Fitting an antibody to a charged helical surface

A surface rich in charged side chains is comfortable in water, and a binder has to compensate for the water it displaces. That is the problem posed by this HTH cro/C1-type domain-containing protein from Roseobacteraceae, where acidic and basic residues mingle with small nonpolar patches across helices and loops.

Target sequence: MSKHDQKAFAAHERLKMALRLKGTSLAQIAREVGVSRTTMSLVGLRKMSVPRVERAIAEVLDQPVDELFSPISKEDE

Starting antibody variable domains: VH: QVQLVQSGAEVKKPGESVKVSCKASGYTSDLGATHWVRQAPGQGLEWMGWIKDFFGDTQYNEKFKGRVTITADKSTSTAYMELSSLRSEDTAVYYCARYQKKIFYWGQGTTVTVSS VL: DIQMTQSPSSLSASVGDRVTITCKASQNIYDWLAWYQQKPGKAPKLLISSATLLQSGVPSRFSGSGSGTDFTLTISSLQPEDFATYFCQQYYKAPWTFGQGTKVEIK

A model of the two together, with the target as the first chain:
């Protein structure tokens, strides 16, 4: 697993934890906005951008969309 | 409540560098970012860049590319903005800012004066 | 980058007047817009976030409306302490961009 993939995985896990602290989940939001679990997983890994999904998550977390979903940087060494 | 306290005013000569600090307290999210914004006398606000909490990833306004470095020290909850190769037009008030729970928190501002 | 265009750049008004300031975004920013008041020598004071959310401690004569690309700040009855510069800020995408400001002056 590349360093970029490790960062994407960690970002996804942190998103899941933050949502659970708010009493919800990616799966719950996926149902509410009408996207598949696969689509939601890709959004959480920053492999796909779906603006309405990203906005829904940002609203729940009360954080600006771009702070949450901007691209994950490549490994710098 | 979130508080952002910046380092004190600085007077610099052209060609020097300045490093402004921004110590944060009271925030509980590590999904956010610290932003740096400046305002030259009589002018509007200008976004300089940000550093994200989670990975320390940065993004800079292209205008400042190559002259701005933003860093953070998580152990002290302090972000830093360093502007190099200073010119007289860099004279401004420099602010750090953070968003949390529908509120933007701004530091008190740091006046940087660049004069020969 | 998302451009923020304010109108007007300045206005003259009397105490008690209704003041309307507009801000237009070059692309859809939904409701990710803030309004600030700034007096000379002071840091910006947040009035409104999320286009319409009045901040704690801000008088109810201030209100925000709009979404998408067109936004309005309204001061329903101008008070002496309201003579200041007002500007919008989008925070939908980095870089954050700001309107050029609207100076509200006493007539």
């Amino acid at each position: 697993m590349s360093k970029h993939d490790q960062k994407a995985f960690a970002a996804h896990e942190r998103l899941k934890m933050a949502l659970r602290l708010k009493g919800t989940s990616l799966a719950q939001i996926a149902r509410e906005v009408g996207v598949s679990r696969t689509t939601m997983s890709l959004v959480g890994l920053r492999k796909m951008s779906v603006p309405r999904v990203e906005r829904a998550i940002a609203e729940v977390l009360d954080q600006p969309v771009d702070e949450l979903f901007s691209p994950i940087s490549k490994e710098d060494e | 409540q979130v508080q952002l306290v910046q380092s004190g005013a600085e007077v610099k000569k052209p060609g020097e560098s300045v490093k402004v600090s921004c110590k944060a307290s009271g925030y509980t999210s590590d999904l956010g970012a610290t932003h740096w914004v400046r305002q030259a006398p009589g002018q509007g606000l200008e976004w300089m860049g940000w550093i994200k909490d989670f990975f320390g990833d940065t993004q800079y306004n292209e205008k400042f590319k190559g002259r701005v470095t933003i860093t953070a020290d998580k152990s002290t909850s302090t972000a830093y903005m360093e502007l190099s190769s200073l010119r007289s037009e860099d004279t401004a008030v420099y602010y750090c800012a953070r968003y949390q729970k529908k509120i933007f928190y701004w530091g008190q501002g740091t006046t940087v004066t660049v004069s020969s | 980058d998302i451009q923020m265009t304010q109108s007007p750049s300045s206005l003259s008004a009397s105490v008690g007047d209704r003041v309307t300031i507009t801000c237009k975004a070059s692309q859809n920013i939904y409701d990710w817009l803030a309004w600030y008041q700034q007096k000379p020598g002071k840091a910006p004071k947040l009035l409104i976030s999320s286009a319409t959310l009045l901040q704690s401690g801000v008088p109810s004569r201030f209100s925000g409306s709009g979404s998408g690309t067109d936004f309005t700040l309204t001061i329903s009855s101008l008070q002496p302490e309201d003579f200041a510069t007002y500007f919008c800020q989008q925070y939908y995408k980095a870089p954050w961009t700001f309107g050029q400001g609207t100076k509200v002056e006493i007539k």

All structures and binding effects described here are computed predictions rather than measurements. Residues are numbered sequentially along each chain, not by an antibody convention.

At the start, the heavy chain reaches from target Lys7 and Arg14 to the stretch between Asp62 and Ser73, while the light chain meets the region from Arg55 to Asp66. Each candidate adds one mutation to the best design so far and is compared with it. Only improvements are carried forward.

What happens on changing heavy-chain alanine 33 to phenylalanine? The mutation is predicted to be severely damaging, and alanine stays. Its methyl group in CDR-H1 rests against target Glu67, whereas with phenylalanine the model finds no reliable arrangement of the complex. There is probably too little room for a ring.

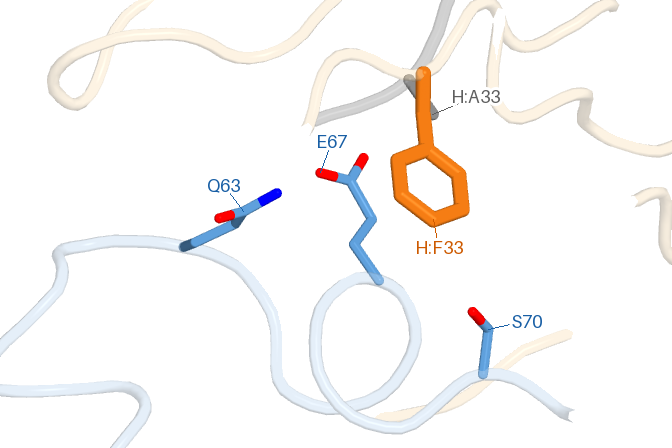
Heavy-chain alanine 33 to phenylalanine, with the old side chain in gray, the new one in orange, and target Gln63, Glu67 and Ser70 in blue. Only one of the repeated predictions is pictured each time, with dashes for its possible hydrogen bonds; the description keeps to bonds found in a majority of the models.

How does heavy-chain phenylalanine 54 to tryptophan fare? Predicted affinity increases, making this the best design so far. In CDR-H2, phenylalanine touches target Ala10 and Arg14, while tryptophan lies mainly against Arg14. The broader indole may offer a better face for arginine's flat, positively charged group.

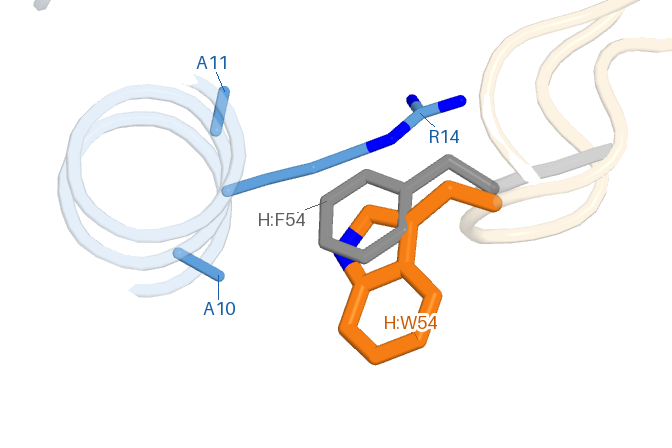
Heavy-chain phenylalanine 54 to tryptophan, near target Ala10, Ala11 and Arg14.

What about light-chain tryptophan 96 to tyrosine? This candidate is predicted to bind better and is kept. The CDR-L3 tryptophan only grazes target Glu67, and tyrosine brushes Pro64, Asp66 and Glu67. Elsewhere, heavy-chain Leu31 and Trp50 lose some packing, so the contacts do not readily explain the gain.

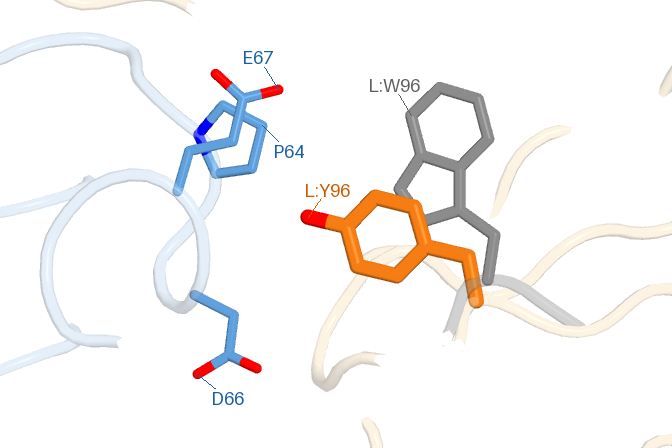
Light-chain tryptophan 96 to tyrosine, beside target Pro64, Asp66 and Glu67.

What follows from changing light-chain tyrosine 30 to alanine? Predicted affinity decreases sharply, so tyrosine remains. This CDR-L1 residue both lies against target Arg55 and hydrogen-bonds to it, while alanine makes no lasting contact. Light-chain Trp32 also loses touch with target Val65, and heavy-chain Trp54 with Ala11. Ring and hydroxyl disappear together, so their contributions cannot be separated.

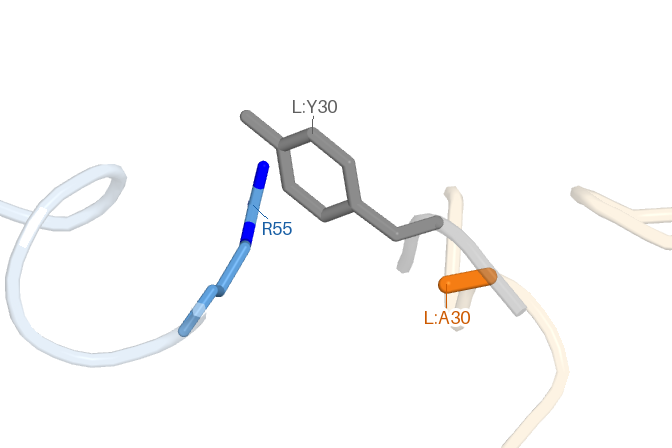
Light-chain tyrosine 30 to alanine, with target Arg55.

Does heavy-chain aspartate 57 to serine make a difference? The candidate is predicted to bind worse and is dropped. The CDR-H2 aspartate forms a salt bridge with target Lys7 and a hydrogen bond to the backbone of Ser73. Serine, shorter and neutral, merely skims Ser73, which suggests that the carboxylate's charge and reach matter.

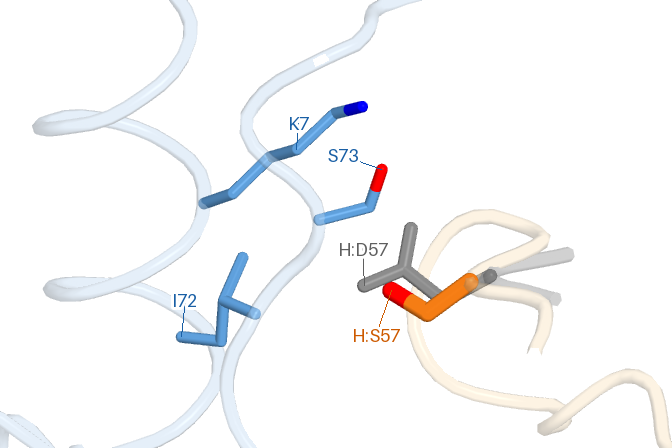
Heavy-chain aspartate 57 to serine, near target Lys7, Ile72 and Ser73.

What is the effect of heavy-chain tyrosine 99 to phenylalanine? By the model, this candidate is less likely to bind, and tyrosine stays. From CDR-H3, tyrosine contacts target Pro64 and hydrogen-bonds to Asp62. Phenylalanine sits against Gln63 and Pro64 but cannot make that bond. The missing hydroxyl is a plausible cause, and a new salt bridge from heavy-chain Lys102 to target Glu59 does not offset the loss.

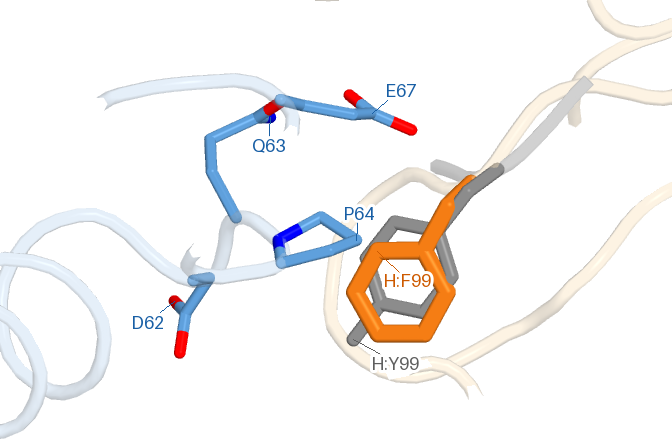
Heavy-chain tyrosine 99 to phenylalanine, with target Asp62, Gln63, Pro64 and Glu67.

How does the site respond to heavy-chain tryptophan 50 to arginine? The mutation is predicted to be damaging and is set aside. In CDR-H2, tryptophan covers target Asp66 and Glu67. Arginine instead forms a salt bridge with Asp66 and a hydrogen bond to Ser70. Among other shifts, heavy-chain Tyr99 loses its bond to target Asp62. Pairing charges may not repay the cost of dehydrating them and giving up a broad ring.

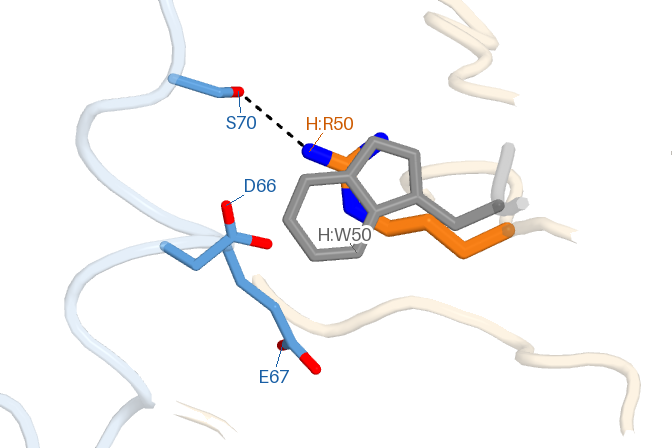
Heavy-chain tryptophan 50 to arginine, beside target Asp66, Glu67 and Ser70.

What does light-chain tryptophan 32 to tyrosine do? It is predicted to be advantageous and joins the best design so far. Both rings contact target Pro64 and Val65 from CDR-L1, but tyrosine trades Ala58 and Gln63 for Arg55, perhaps a better fit for the smaller ring. Heavy-chain Tyr99 gains contact with target Gln63 and loses its hydrogen bond to Asp62, so that bond appears dispensable in this setting.

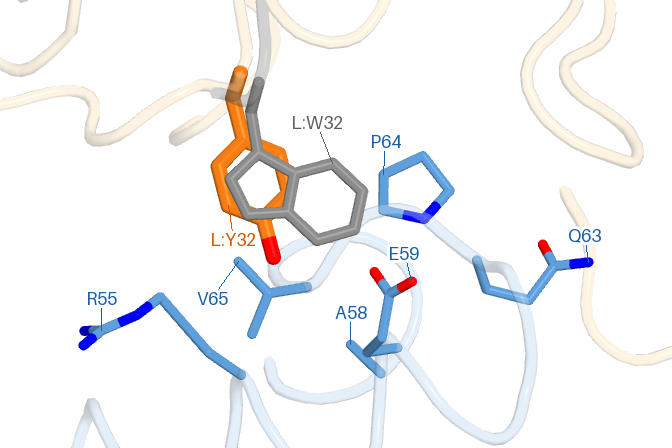
Light-chain tryptophan 32 to tyrosine, among target residues including Arg55, Ala58, Pro64 and Val65.

What about heavy-chain isoleucine 103 to threonine? Predicted affinity is about the same, so isoleucine stays. Neither side chain steadily touches the target from this CDR-H3 position. The bond between heavy-chain Tyr99 and target Asp62 returns, and heavy-chain Leu31 reaches Arg14, without a net benefit.

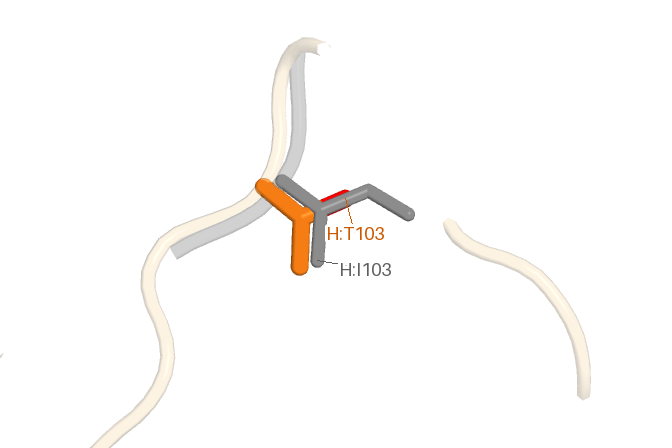
Heavy-chain isoleucine 103 to threonine, with no target residue close enough to draw.

How does heavy-chain glycine 56 to aspartate turn out? It is predicted to be tolerated, with no gain to carry forward. Although its CDR-H2 neighbors engage the target, this position makes no stable contact before or after, so the added charge apparently finds no partner.

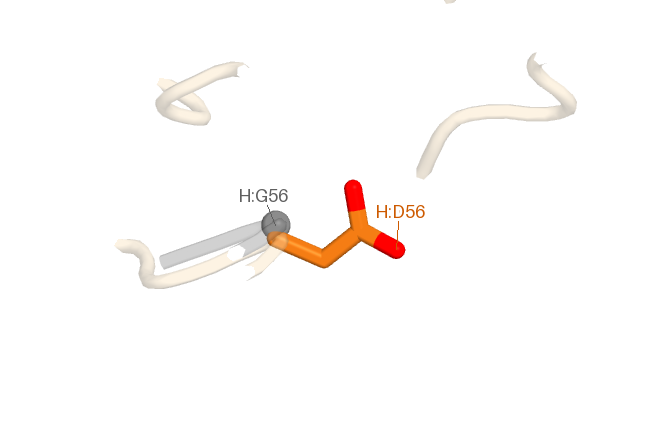
Heavy-chain glycine 56 to aspartate, with no target residue near enough to show.

What comes of light-chain alanine 94 to asparagine? Predicted affinity decreases, and alanine is retained. Alanine hydrogen-bonds to target Asp66 through its backbone, whereas asparagine makes only glancing contact there. Heavy-chain contacts also shift, with Asp57 losing a bond to target Ser73. The larger side chain may move the CDR-L3 backbone out of position.

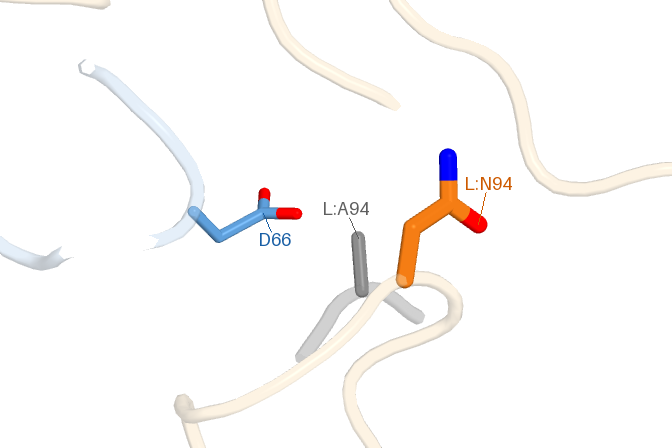
Light-chain alanine 94 to asparagine, with target Asp66.

What happens with light-chain tyrosine 96 to serine? The candidate is predicted to bind worse and is discarded. Tyrosine's faint contacts with target Pro64, Asp66 and Glu67 vanish, as does the hydrogen bond from heavy-chain Lys52 to the Glu67 backbone. Serine may leave a gap where the ring supported neighboring loops.

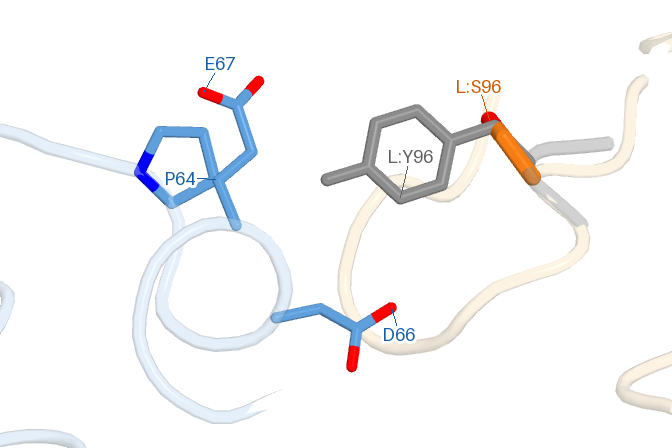
Light-chain tyrosine 96 to serine, near target Pro64, Asp66 and Glu67.

Does heavy-chain phenylalanine 55 to methionine change things? Predicted binding is essentially unchanged, and phenylalanine remains. The CDR-H2 ring leans on target Ala10 and Ala11, while flexible methionine reaches Ile72 instead. One nonpolar contact seems to substitute for another.

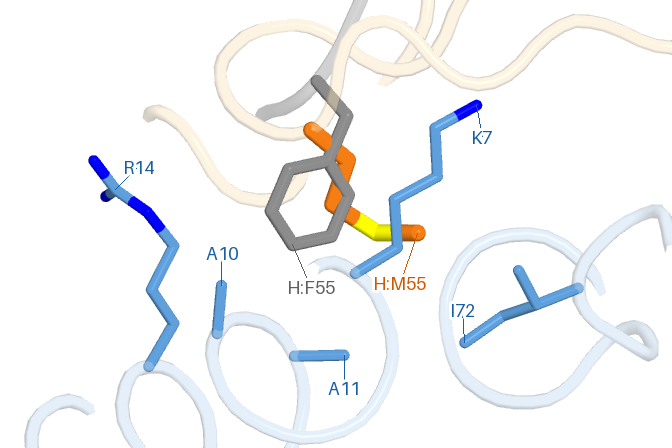
Heavy-chain phenylalanine 55 to methionine, with target residues including Ala10, Ala11 and Ile72.

And light-chain glutamine 55 to alanine? The mutation is predicted to be neutral and is not adopted. Neither residue has a persistent target contact from CDR-L2, so shortening the side chain probably takes nothing from the interface.

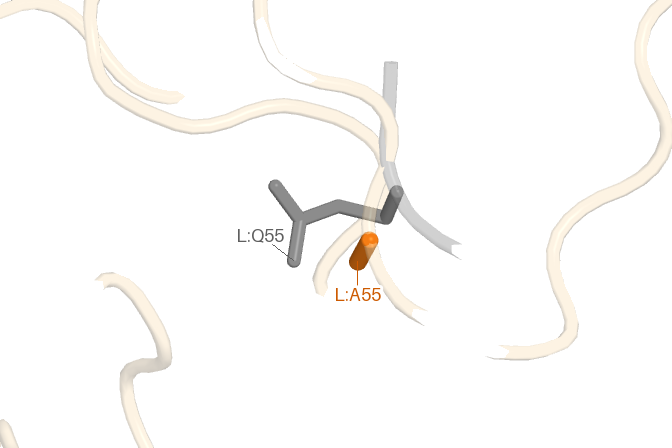
Light-chain glutamine 55 to alanine, with no target residue within drawing range.

How does light-chain tyrosine 32 to asparagine fare? By the model, binding becomes less likely, so tyrosine stays. Its ring spans target Arg55, Pro64 and Val65, and asparagine holds on to none of them. Taken with the tryptophan result, this suggests that the position rewards a ring of suitable size, and that shrinking alone is no advantage.

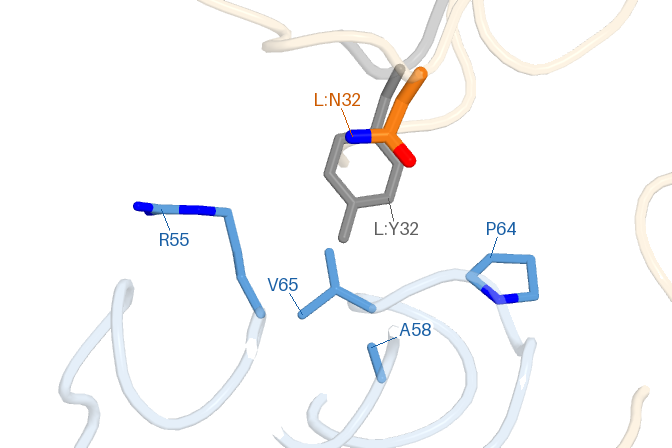
Light-chain tyrosine 32 to asparagine, beside target Arg55, Ala58, Pro64 and Val65.

What is the effect of light-chain tyrosine 96 to methionine? Predicted affinity holds about level, and tyrosine is kept. Like serine, methionine loses both the faint target contacts and the bond from heavy-chain Lys52 to target Glu67, so those losses alone cannot explain serine's result. Filling space may matter more, with tyrosine and methionine falling between too little and too much.

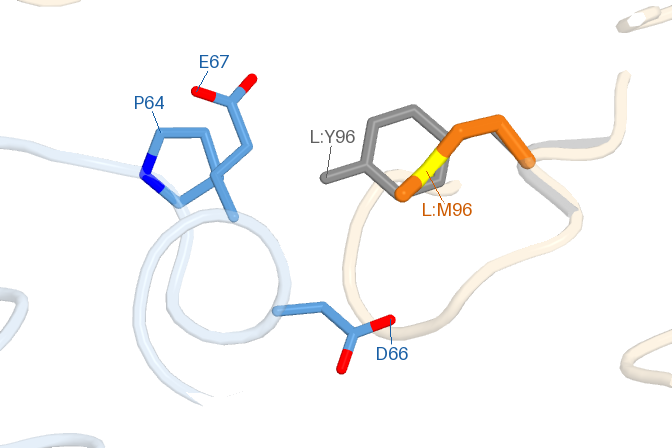
Light-chain tyrosine 96 to methionine, near target Pro64, Asp66 and Glu67.

The best design overall combines heavy-chain phenylalanine 54 to tryptophan, light-chain tryptophan 96 to tyrosine and light-chain tryptophan 32 to tyrosine. It is predicted to bind far better than the starting antibody, with a confidently modelled interface.

Final sequences: VH: QVQLVQSGAEVKKPGESVKVSCKASGYTSDLGATHWVRQAPGQGLEWMGWIKDWFGDTQYNEKFKGRVTITADKSTSTAYMELSSLRSEDTAVYYCARYQKKIFYWGQGTTVTVSS VL: DIQMTQSPSSLSASVGDRVTITCKASQNIYDYLAWYQQKPGKAPKLLISSATLLQSGVPSRFSGSGSGTDFTLTISSLQPEDFATYFCQQYYKAPYTFGQGTKVEIK

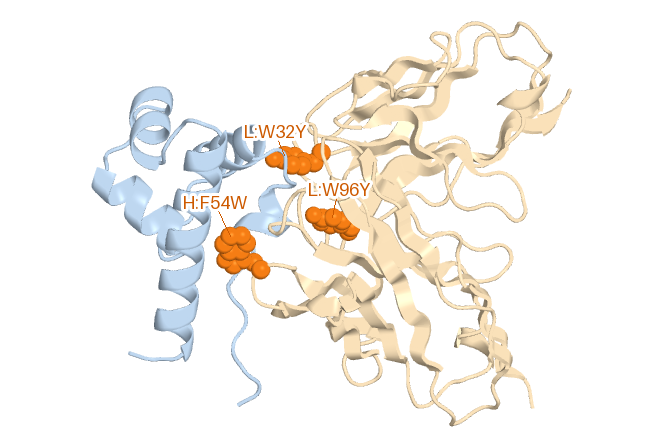
The whole final complex, with the target in pale blue, the binder in pale orange and the mutated side chains as orange spheres.

For this target, the predictions favor aromatic side chains laid against much of the charged surface. On the light chain, that means Tyr30 at target Arg55 and Tyr32 across Arg55, Pro64 and Val65. On the heavy chain, it means Trp54 at target Arg14, Trp50 over Asp66 and Glu67, and Tyr99, with its hydroxyl, beside Gln63 and Pro64. Methionine serves about as well as heavy-chain Phe55 or light-chain Tyr96.

The favored polar contacts join heavy-chain Asp57 to target Lys7 and Ser73, and the backbone of light-chain Ala94 to Asp66. Heavy-chain His35 and Lys52 also bond to target Glu67, and Lys102 pairs with Glu59, though no mutation tests them directly.

The predictions argue against a bulky ring at heavy-chain 33, arginine at heavy-chain 50, serine at heavy-chain 57, asparagine at light-chain 94, and small side chains at light-chain 30, 32 or 96. Even beside a charged target residue, they can favor a well-fitted ring over an opposite charge.